# Reading a minibinder against SAM-dependent methyltransferase

Target, SAM-dependent methyltransferase (possibly one domain of it): MSSTARGGKRSEADHYPTPAWCVDRLLEACALPGGRWLEPCAGEGAIAEAVLASRDDVMFDLHELRPDCLPALQRIVPDGRIALGDVLLRSPPRTRYDVVITNPPFSSAQPVLEWSLRAGTTVVLLLRLNFLGTRGRAAFMRRHPPDVYVLPDRPSFTGKGTDSIEYAWFVWPRERREAGTIRVLATTDKDQRQQRKPVRGPDQPAPKDALRR

Starting minibinder: GYEKELKEVKKELKKYLLDKAEETGEDLTEKEAEKEGDEFEKEVKENVDEEDIKKFLAFAKKNLKKYKNSNIYFSNARGLFELALYELEQEKKK

Here is the predicted structure of the unmutated complex.
């Protein structure tokens, strides 16, 4: 525990909400199953809120470490779907979720991924694009190739200015495969990128394997 | 000191976590639950000023009782620790 335990700044101050348009572009392109979904690093629930705004076939459990996020989460799902704790210290449930989706803290991305692969049958993480190319992850990535859905627009996590790096949704499907696919998501107009809510709801995302051969 | 209060919270936390793991279908052993209590103690000693520890533990104990029958729950000791710390910080701002 850092010095923030004494009422100072929270040690996870670099975690910030995912813009709704990032989720919208994914849902339009990736056919994800309905059912039980988990967000293991929910923050204030931006991903869950965006998903629930466009789909009615998802029951979302939200897990978060930061107690100051509780009021936001309670506005999105009933209390019975909220847990407080550290995902890396949590035992995965015996009955796996249909989808585990989150934007993890950068410093925890690999261990959150590994936990998520045990907890869900489809794992969906918003990660910096260079997550693919790190030497330390090469063996893992060869064993567990993701489908990569590249966001052509850089997200703004503060509502002003953009992150200086590209992001993608990384999707690990249920079945083990020799290789994954790469797909570039639709662009989002600048004025729409400044909104936190989805500007449209997807009804039918494009088949995710359209780029596979 | 605070040793009696700490021992009581650790005992209640262990029981809480085992009960919740059974409810949620998660595998948690007695040894793992005990380790959660030991990690909780370590975090308290390292991150809460000694003069505040009794008040911190009172918040932790209150939250274990509050969330015993609540739909919101702690998935591990870290969740309880962070909530009690948050409450201590809010009280000190008054």
């Amino acid at each position: 525990m850092s010095s923030t335990a004494r009422g100072g700044k929270r040690s996870e101050a670099d975690h910030y909400p995912t813009p709704a348009w990032c989720v919208d572009r994914l849902l339009e392109a990736c056919a994800l199953p309905g059912g039980r979904w988990l967000e293991p690093c929910a923050g204030e629930g931006a991903i869950a809120e965006a998903v629930l705004a466009s789909r009615d076939d998802v029951m979302f459990d939200l897990h978060e470490l930061r107690p100051d996020c509780l009021p936001a989460l309670q506005r999105i799902v009933p209390d019975g779907r909220i847990a407080l704790g550290d995902v890396l210290l949590r035992s995965p449930p015996r009955t796996r979720y249909d989808v585990v989706i989150t934007n993890p803290p950068f410093s925890s991305a690999q261990p959150v991924l590994e936990w998520s692969l045990r907890a869900g049958t489809t794992v969906v993480l918003l990660l910096r694009l260079n997550f693919l190319g790190t030497r330390g992850r090469a063996a893992f990535m060869r064993r567990h190739p993701p489908d990569v859905y590249v966001l052509p627009d850089r997200p703004s996590f503060t509502g002003k200015g953009t992150d200086s790096i590209e992001y993608a949704w990384f999707v690990w499907p249920r079945e083990r495969r020799e290789a994954g696919t790469i797909r570039v998501l639709a662009t989002t107009d600048k004025d729409q990128r400044q909104q936190r809510k989805p500007v449209r709801g997807p009804d039918q995302p494009a088949p995710k394997d359209a780029l596979r051969r | 000191g605070y040793e009696k209060e700490l021992k009581e919270v650790k005992k209640e936390l262990k029981k809480y976590l085992l009960d919740k793991a059974e409810e949620t279908g998660e595998d948690l052993t007695e040894k793992e639950a005990e380790k959660e209590g030991d990690e909780f103690e370590k975090e308290v000693k390292e991150n809460v000023d000694e003069e505040d520890i009794k008040k911190f533990l009172a918040f932790a104990k209150k939250n274990l009782k509050k969330y015993k029958n609540s739909n919101i729950y702690f998935s591990n000791a870290r969740g309880l620790f962070e909530l009690a710390l948050y409450e201590l910080e809010q009280e000190k701002k008054k």

Every structure and binding outcome described here is computed; none has been measured in a laboratory.

## 1. I to Q at position 72

In the starting design, I72 sits on the binder's strand 1 and nestles against the target's L70, D79 and I82. Does the substitution I to Q at position 72 raise binding?

It doesn't; it is predicted to lower it by a large margin. The model finds no trustworthy placement for Q72, so its contacts cannot be read. A likely reason is that a polar amide is a poor match for the greasy L70 and I82.

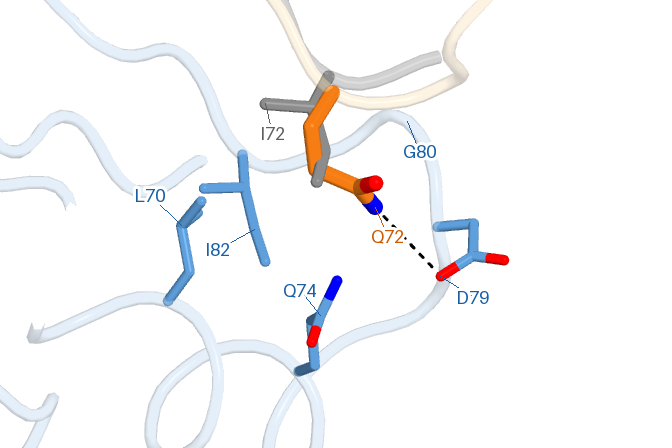
I to Q at position 72, with the target's L70, Q74, D79, G80 and I82; the old side chain is gray, the new one orange and the target's residues blue. Dashes in these pictures mark polar contacts in a single prediction; a bond that most other predictions lack is treated as absent in the text.

## 2. E to I at position 89

E89 lies on helix 4 of the binder and only grazes the target's A5. Is the design with I at position 89 worse at binding than the best design so far, which is still the start?

Yes, far worse, by prediction. I89 holds no lasting contact with the target, while I72 gains one with the target's L84. These contacts don't account for so large a drop; a greasy side chain left without a partner may be part of the cost.

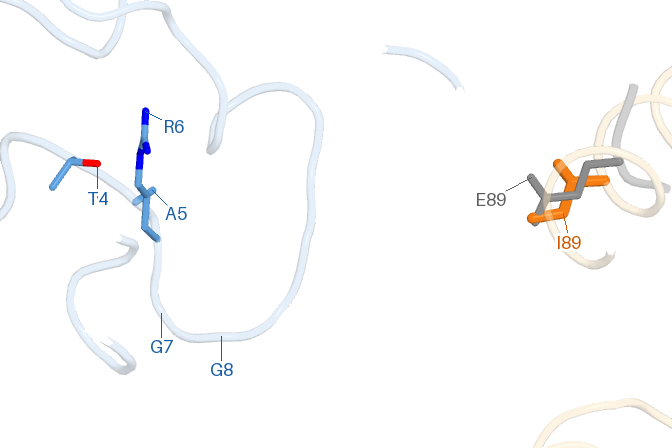
E to I at position 89, with the target's T4, A5, R6, G7 and G8.

## 3. E to Q at position 82

Also on helix 4, E82 rests against the target's L65 and P67. Consider E to Q at position 82, which removes the charge and keeps the size. Does it raise, lower or preserve binding to the target?

The prediction is that it lowers it, plainly though not drastically. Q82 still touches L65 and P67, and the binder's R78 even gains a salt bridge with the target's D86 and a contact with L89. Since the packing survives, the missing negative charge is the likelier cost, near a target surface that carries several arginines.

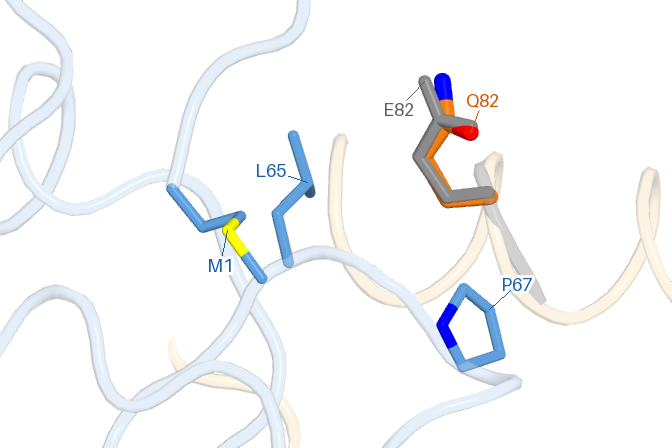
E to Q at position 82, with the target's M1, L65 and P67.

## 4. Y to R at position 73

Y73 is on strand 1. It packs against the target's A83, pairs backbone to backbone with L84 and hydrogen-bonds to R90. True or false: the design with R at position 73 would outperform the best design so far in binding the target?

False; it is predicted to fall far short. R73 keeps A83 and the L84 pairing but loses the bond to R90, and the whole pose shifts. The binder's G25 lets go of R94, D27 loses its backbone bond to S91, and S75 no longer packs against R90. Placing one positive charge near another, R90, probably drives them apart.

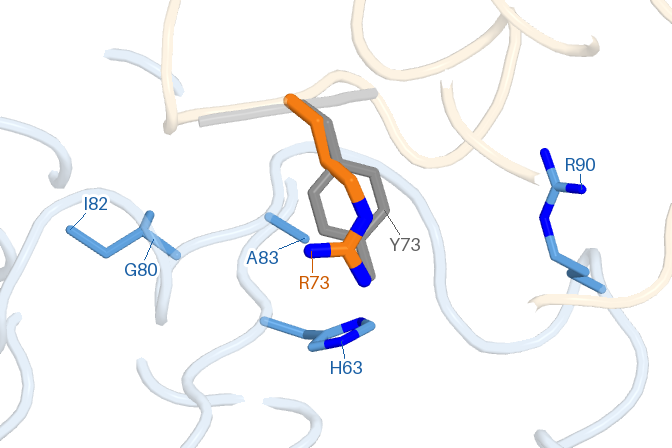
Y to R at position 73, with the target's H63, G80, I82, A83 and R90.

## 5. S to E at position 75

S75, in the loop after strand 1, is small but busy. It hydrogen-bonds to the target's H63, pairs backbone to backbone with L84, adds a side-chain bond to L84's backbone and packs against R90. True or false: the design with E at position 75 binds the target less tightly than the best design so far does?

True; it is predicted to bind far less tightly. The model cannot place E75 with confidence, so no new contacts can be described. The longer side chain probably doesn't fit where serine did.

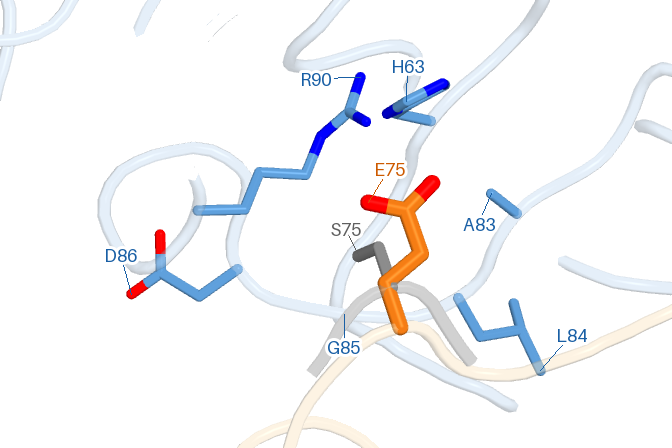
S to E at position 75, with the target's H63, A83, L84, G85, D86 and R90.

## 6. S to N at position 75

The same serine, with the same bonds to H63 and L84 and the same packing on R90, can be exchanged for a neutral residue only modestly larger. Does S to N at position 75 raise binding?

It doesn't; predicted binding drops sharply. Again the model offers no dependable pose for the new residue. N75 carries no charge, so charge alone cannot be the trouble at this position; even a modest increase in size may be too much.

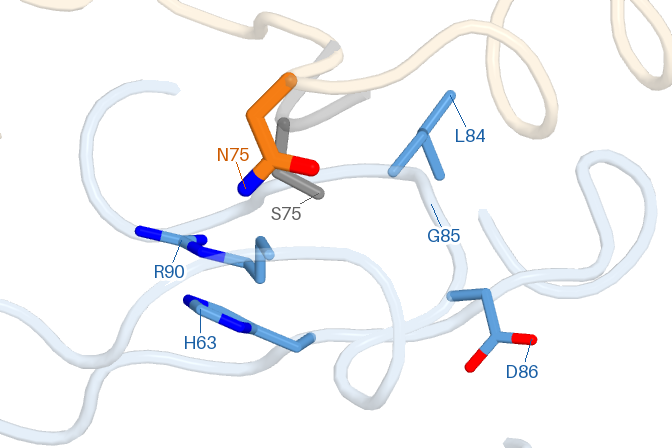
S to N at position 75, with the target's H63, L84, G85, D86 and R90.

## 7. S to Q at position 75

Q is neutral like N and about as long as E. It would replace the serine that bonds to the target's H63 and L84 and leans on R90. Is the design with Q at position 75 worse at binding than the best design so far?

Yes, far worse, the computation says. Q75 has no reliable placement either. E, N and Q are all polar and all larger than serine, so size remains the simplest shared explanation.

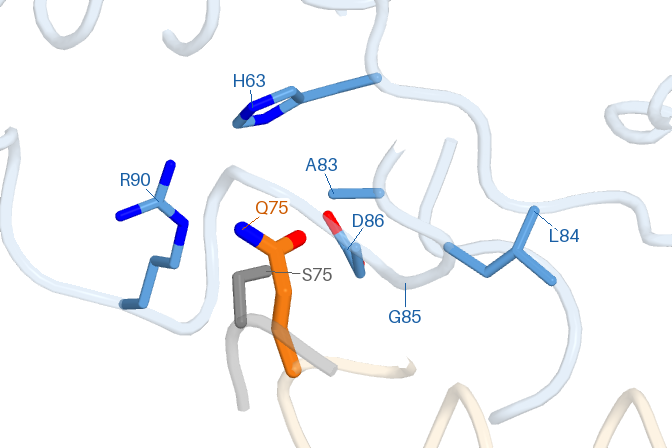
S to Q at position 75, with the target's H63, A83, L84, G85, D86 and R90.

## 8. E to K at position 26

E26, in a binder loop, forms a salt bridge with the target's R90 and packs against P93. Consider E to K at position 26, which reverses the charge. Does it raise, lower or preserve binding?

It is predicted to lower it, by a plain margin. K26 finds no stable partner on the target, and its neighbors suffer too: G25 loses its backbone pairing with R94, and D27 its backbone bond to S91. Lysine likely repels R90, where glutamate attracted it.

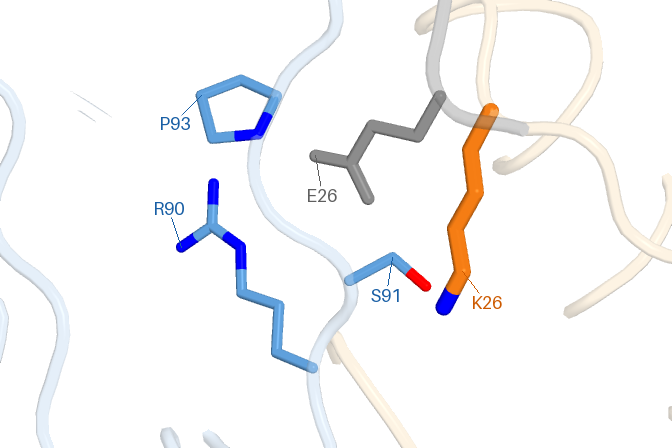
E to K at position 26, with the target's R90, S91 and P93.

## 9. E to D at position 26

Here the same E26, bridged to the target's R90 and resting on P93, becomes a shorter residue with the same charge. True or false: the design with D at position 26 would outperform the best design so far?

False; the two are predicted to tie, so the start remains the best. D26 keeps the salt bridge with R90 but not the packing on P93, and the binder's L83 picks up a contact with L84. The retained negative charge probably matters most here.

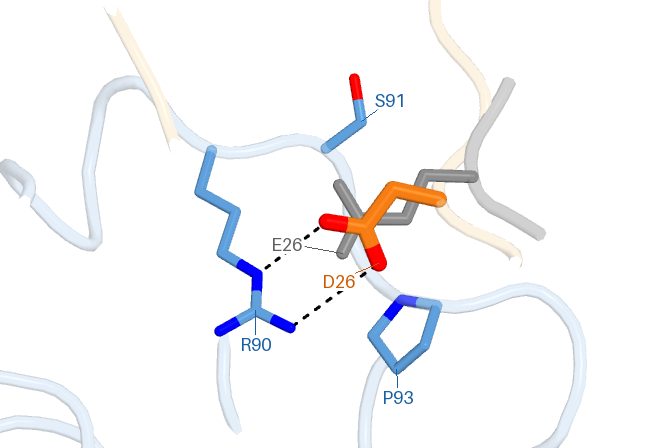
E to D at position 26, with the target's R90, S91 and P93.

## 10. R to Y at position 78

R78, on helix 4, packs against the target's L65 and D86. True or false: the design with Y at position 78 binds less tightly than the best design so far?

True, and the predicted loss is large. Y78 turns to R6 and L89 instead, and the binder's E82 gains a salt bridge with R10. Against that, G25 loses its pairing with R94, D27 its backbone bond to S91, and S75 its bond to H63. Giving up a charged side chain beside D86 is a likely part of the cost.

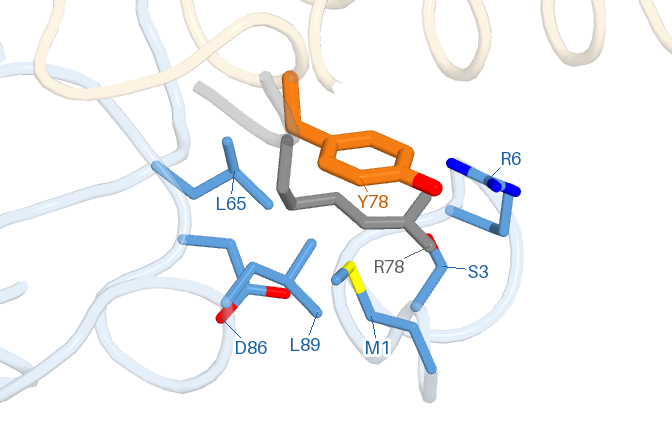
R to Y at position 78, with the target's M1, S3, R6, L65, D86 and L89.

## 11. F to Y at position 74

F74, on strand 1, packs against the target's L84. Does F to Y at position 74, which adds one hydroxyl group to the ring, raise binding?

It doesn't; it is predicted to lower it greatly. Y74 still packs on L84, and I72 joins it there, so the listed contacts do not explain the fall. The added polar group may be unwelcome beside a greasy leucine.

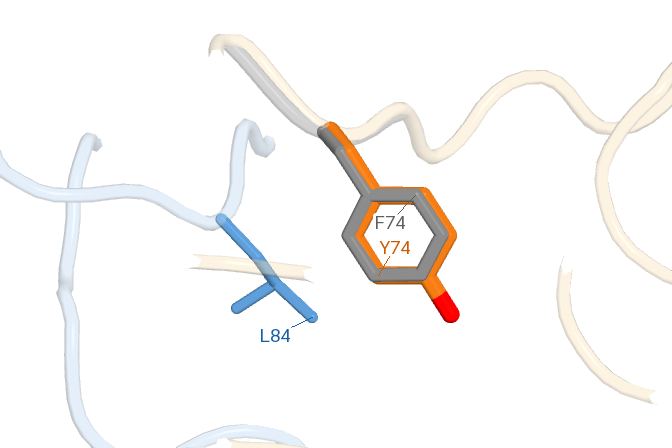
F to Y at position 74, with the target's L84.

## 12. E to D at position 36

E36, on helix 2, just brushes the target's L89. Is the design with D at position 36 worse at binding than the best design so far?

Yes, far worse, according to the prediction. D36 makes no lasting contact, perhaps because it is shorter. S75 gains a backbone bond to R90 and R78 a contact with L89, but the G25 pairing with R94, D27's backbone bond to S91 and S75's bond to H63 all vanish. Why so small a change should disturb them is unclear.

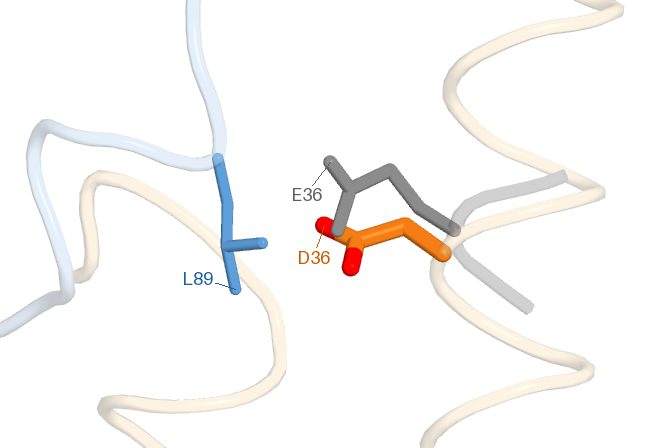
E to D at position 36, with the target's L89.

## 13. E to Q at position 36

Now the same E36, with its faint touch on the target's L89, keeps its length and loses its charge. Consider E to Q at position 36. Does it raise, lower or preserve binding?

It is predicted to raise it, by a plain margin. Q36 brushes L89 much as before, and E26 now also packs against R90. A neutral side chain may sit more easily than a charged one near a leucine, though the contacts show little. This substitution is carried forward, and the design with Q36 becomes the best so far.

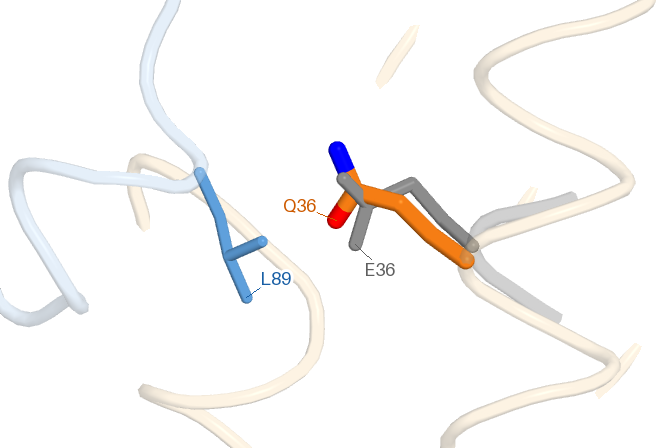
E to Q at position 36, with the target's L89.

## 14. G to Y at position 79

With Q36 in place, G79 on helix 4 lies close to the target's L65, L84 and G85 but scarcely meets them. True or false: adding Y at position 79 would outperform the best design so far?

False; it is predicted to do far worse. Y79 does pack against L65, P67, L84 and G85, while I72 gains L84 and N76 gains D86. But the pose shifts, G25 loses its pairing with R94, and E26 loses its packing on R90 and P93. The large ring probably crowds a spot suited to glycine.

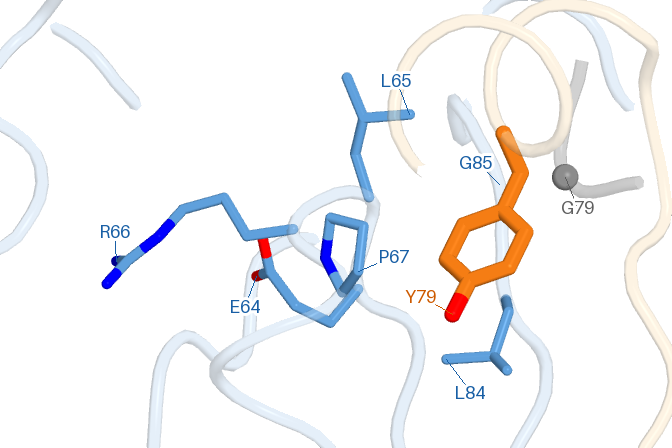
G to Y at position 79, with the target's E64, L65, R66, P67, L84 and G85.

## 15. Y to H at position 16

Y16 is on helix 1 and has no lasting contact with the target. True or false: the design with H at position 16, alongside Q36, binds less tightly than the best design so far?

False; it is predicted to bind more tightly, by a plain margin. H16 doesn't touch the target either. The changes appear elsewhere: N71 bonds through its side chain to the backbone of D79 and pairs backbone to backbone with I82, and Y73 packs on I82, while I72 leaves D79. How position 16 brings this about is not evident from the contacts. H16 joins Q36 in the new best design.

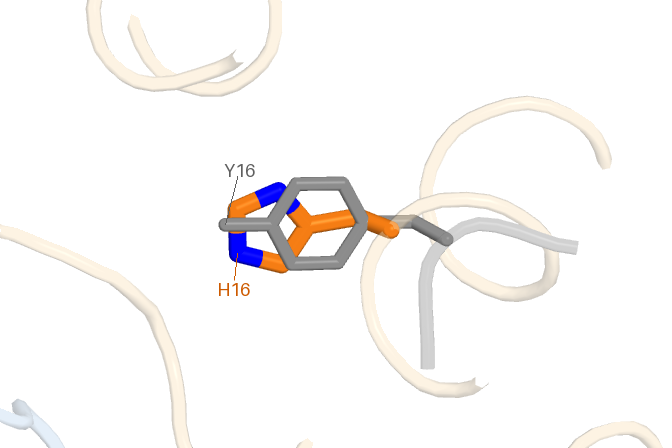
Y to H at position 16, with no target residue close enough to be drawn.

## 16. R to E at position 78

In this improved design, R78 packs against the target's T4, L65 and D86. Does R to E at position 78, a full reversal of charge, raise binding?

It doesn't; predicted binding is flat, and R78 stays. E78 keeps L65 and D86, drops T4 and forms a salt bridge with the target's R6. That new attraction probably makes up for what the arginine provided.

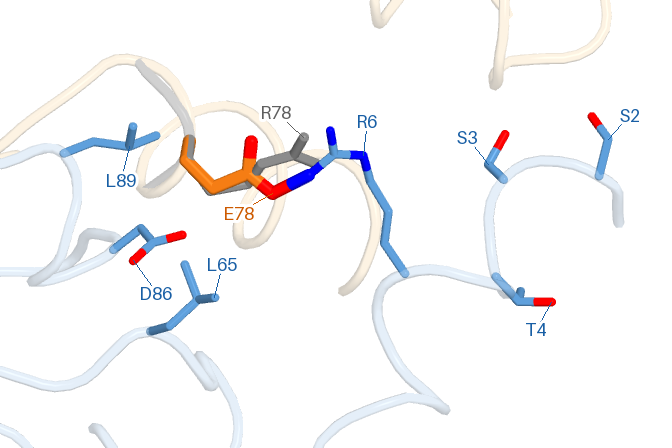
R to E at position 78, with the target's S2, S3, T4, R6, L65, D86 and L89.

## 17. I to V at position 72

I72 now packs against the target's L70, Q74 and I82. Is the design with V at position 72 worse at binding than the best design so far?

No, the two are predicted to be comparable, and I72 is kept. V72 holds all three contacts. Nearby, T24 and Y73 reach R81, and N71's side chain trades the backbone of D79 for that of G80. Valine is a little smaller but just as greasy, which likely explains the tie.

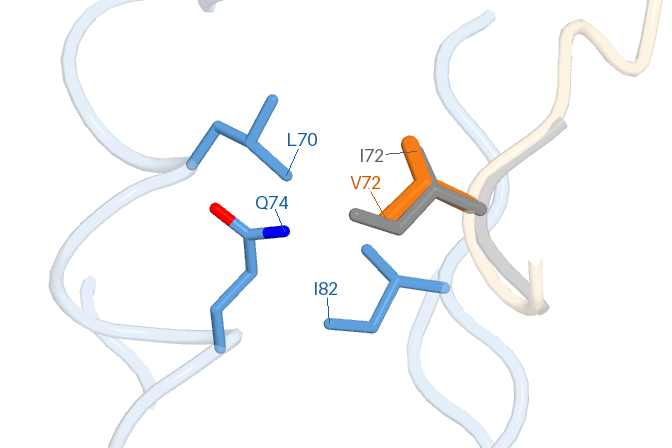
I to V at position 72, with the target's L70, Q74 and I82.

## 18. R to I at position 78

R78, still touching the target's T4, L65 and D86, is exchanged for a greasy residue. Consider I at position 78. Does it raise, lower or preserve binding?

It lowers it, with a large predicted loss. The model gives no dependable pose, so I78's contacts are unknown. Isoleucine, like tyrosine here, has no charge to offer the charged residues nearby, whereas arginine and glutamate both do.

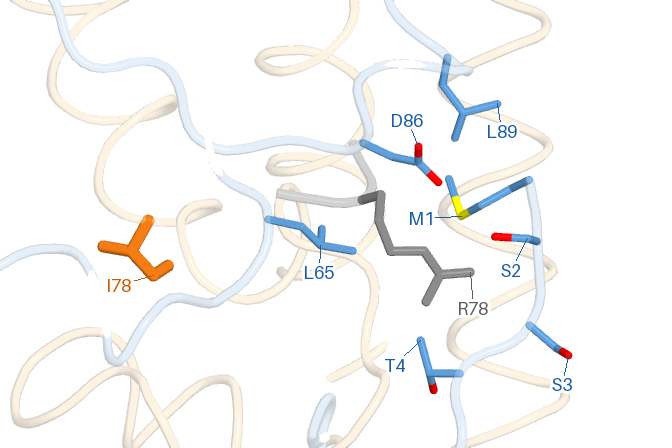
R to I at position 78, laid onto the earlier design's pose, with the target's M1, S2, S3, T4, L65, D86 and L89.

## The overall best design

The best design is the start with two substitutions, E to Q at position 36 and Y to H at position 16. Together they are predicted to bind far better than the start.

Final minibinder: GYEKELKEVKKELKKHLLDKAEETGEDLTEKEAEKQGDEFEKEVKENVDEEDIKKFLAFAKKNLKKYKNSNIYFSNARGLFELALYELEQEKKK

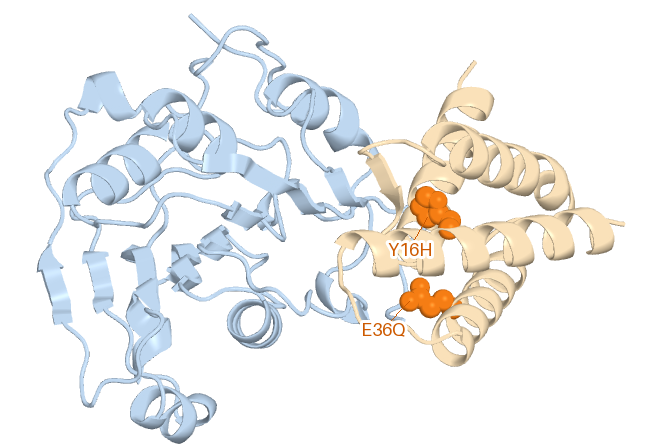
The whole final complex, with the target pale blue, the binder pale orange and the side chains that differ from the start shown as orange spheres.

## What this target wants from a binder

The predictions favor a binder whose strand 1 and following loop lie along the target's I82 to L84. Position 72 calls for a greasy side chain: I and V serve equally, Q does not. At 73, keep the tyrosine near R90 and avoid a positive charge. At 74, keep phenylalanine, since even Y costs much. At 75, keep the small serine; E, N and Q all fail in the model.

The loop at 26 wants a negative charge facing R90, from either E or D, and never K. On helix 4, position 78 favors a charged side chain of either sign over Y or I, position 82 prefers E to Q, and position 79 is best left as glycine rather than filled with tyrosine. E89 is better kept than changed to I, for reasons that remain unclear.

Positions with little or no target contact still matter. Q at 36 and H at 16 each improve the prediction when added, yet D at 36 hurts badly, and the contacts explain none of this well. Such places deserve testing, not assumptions.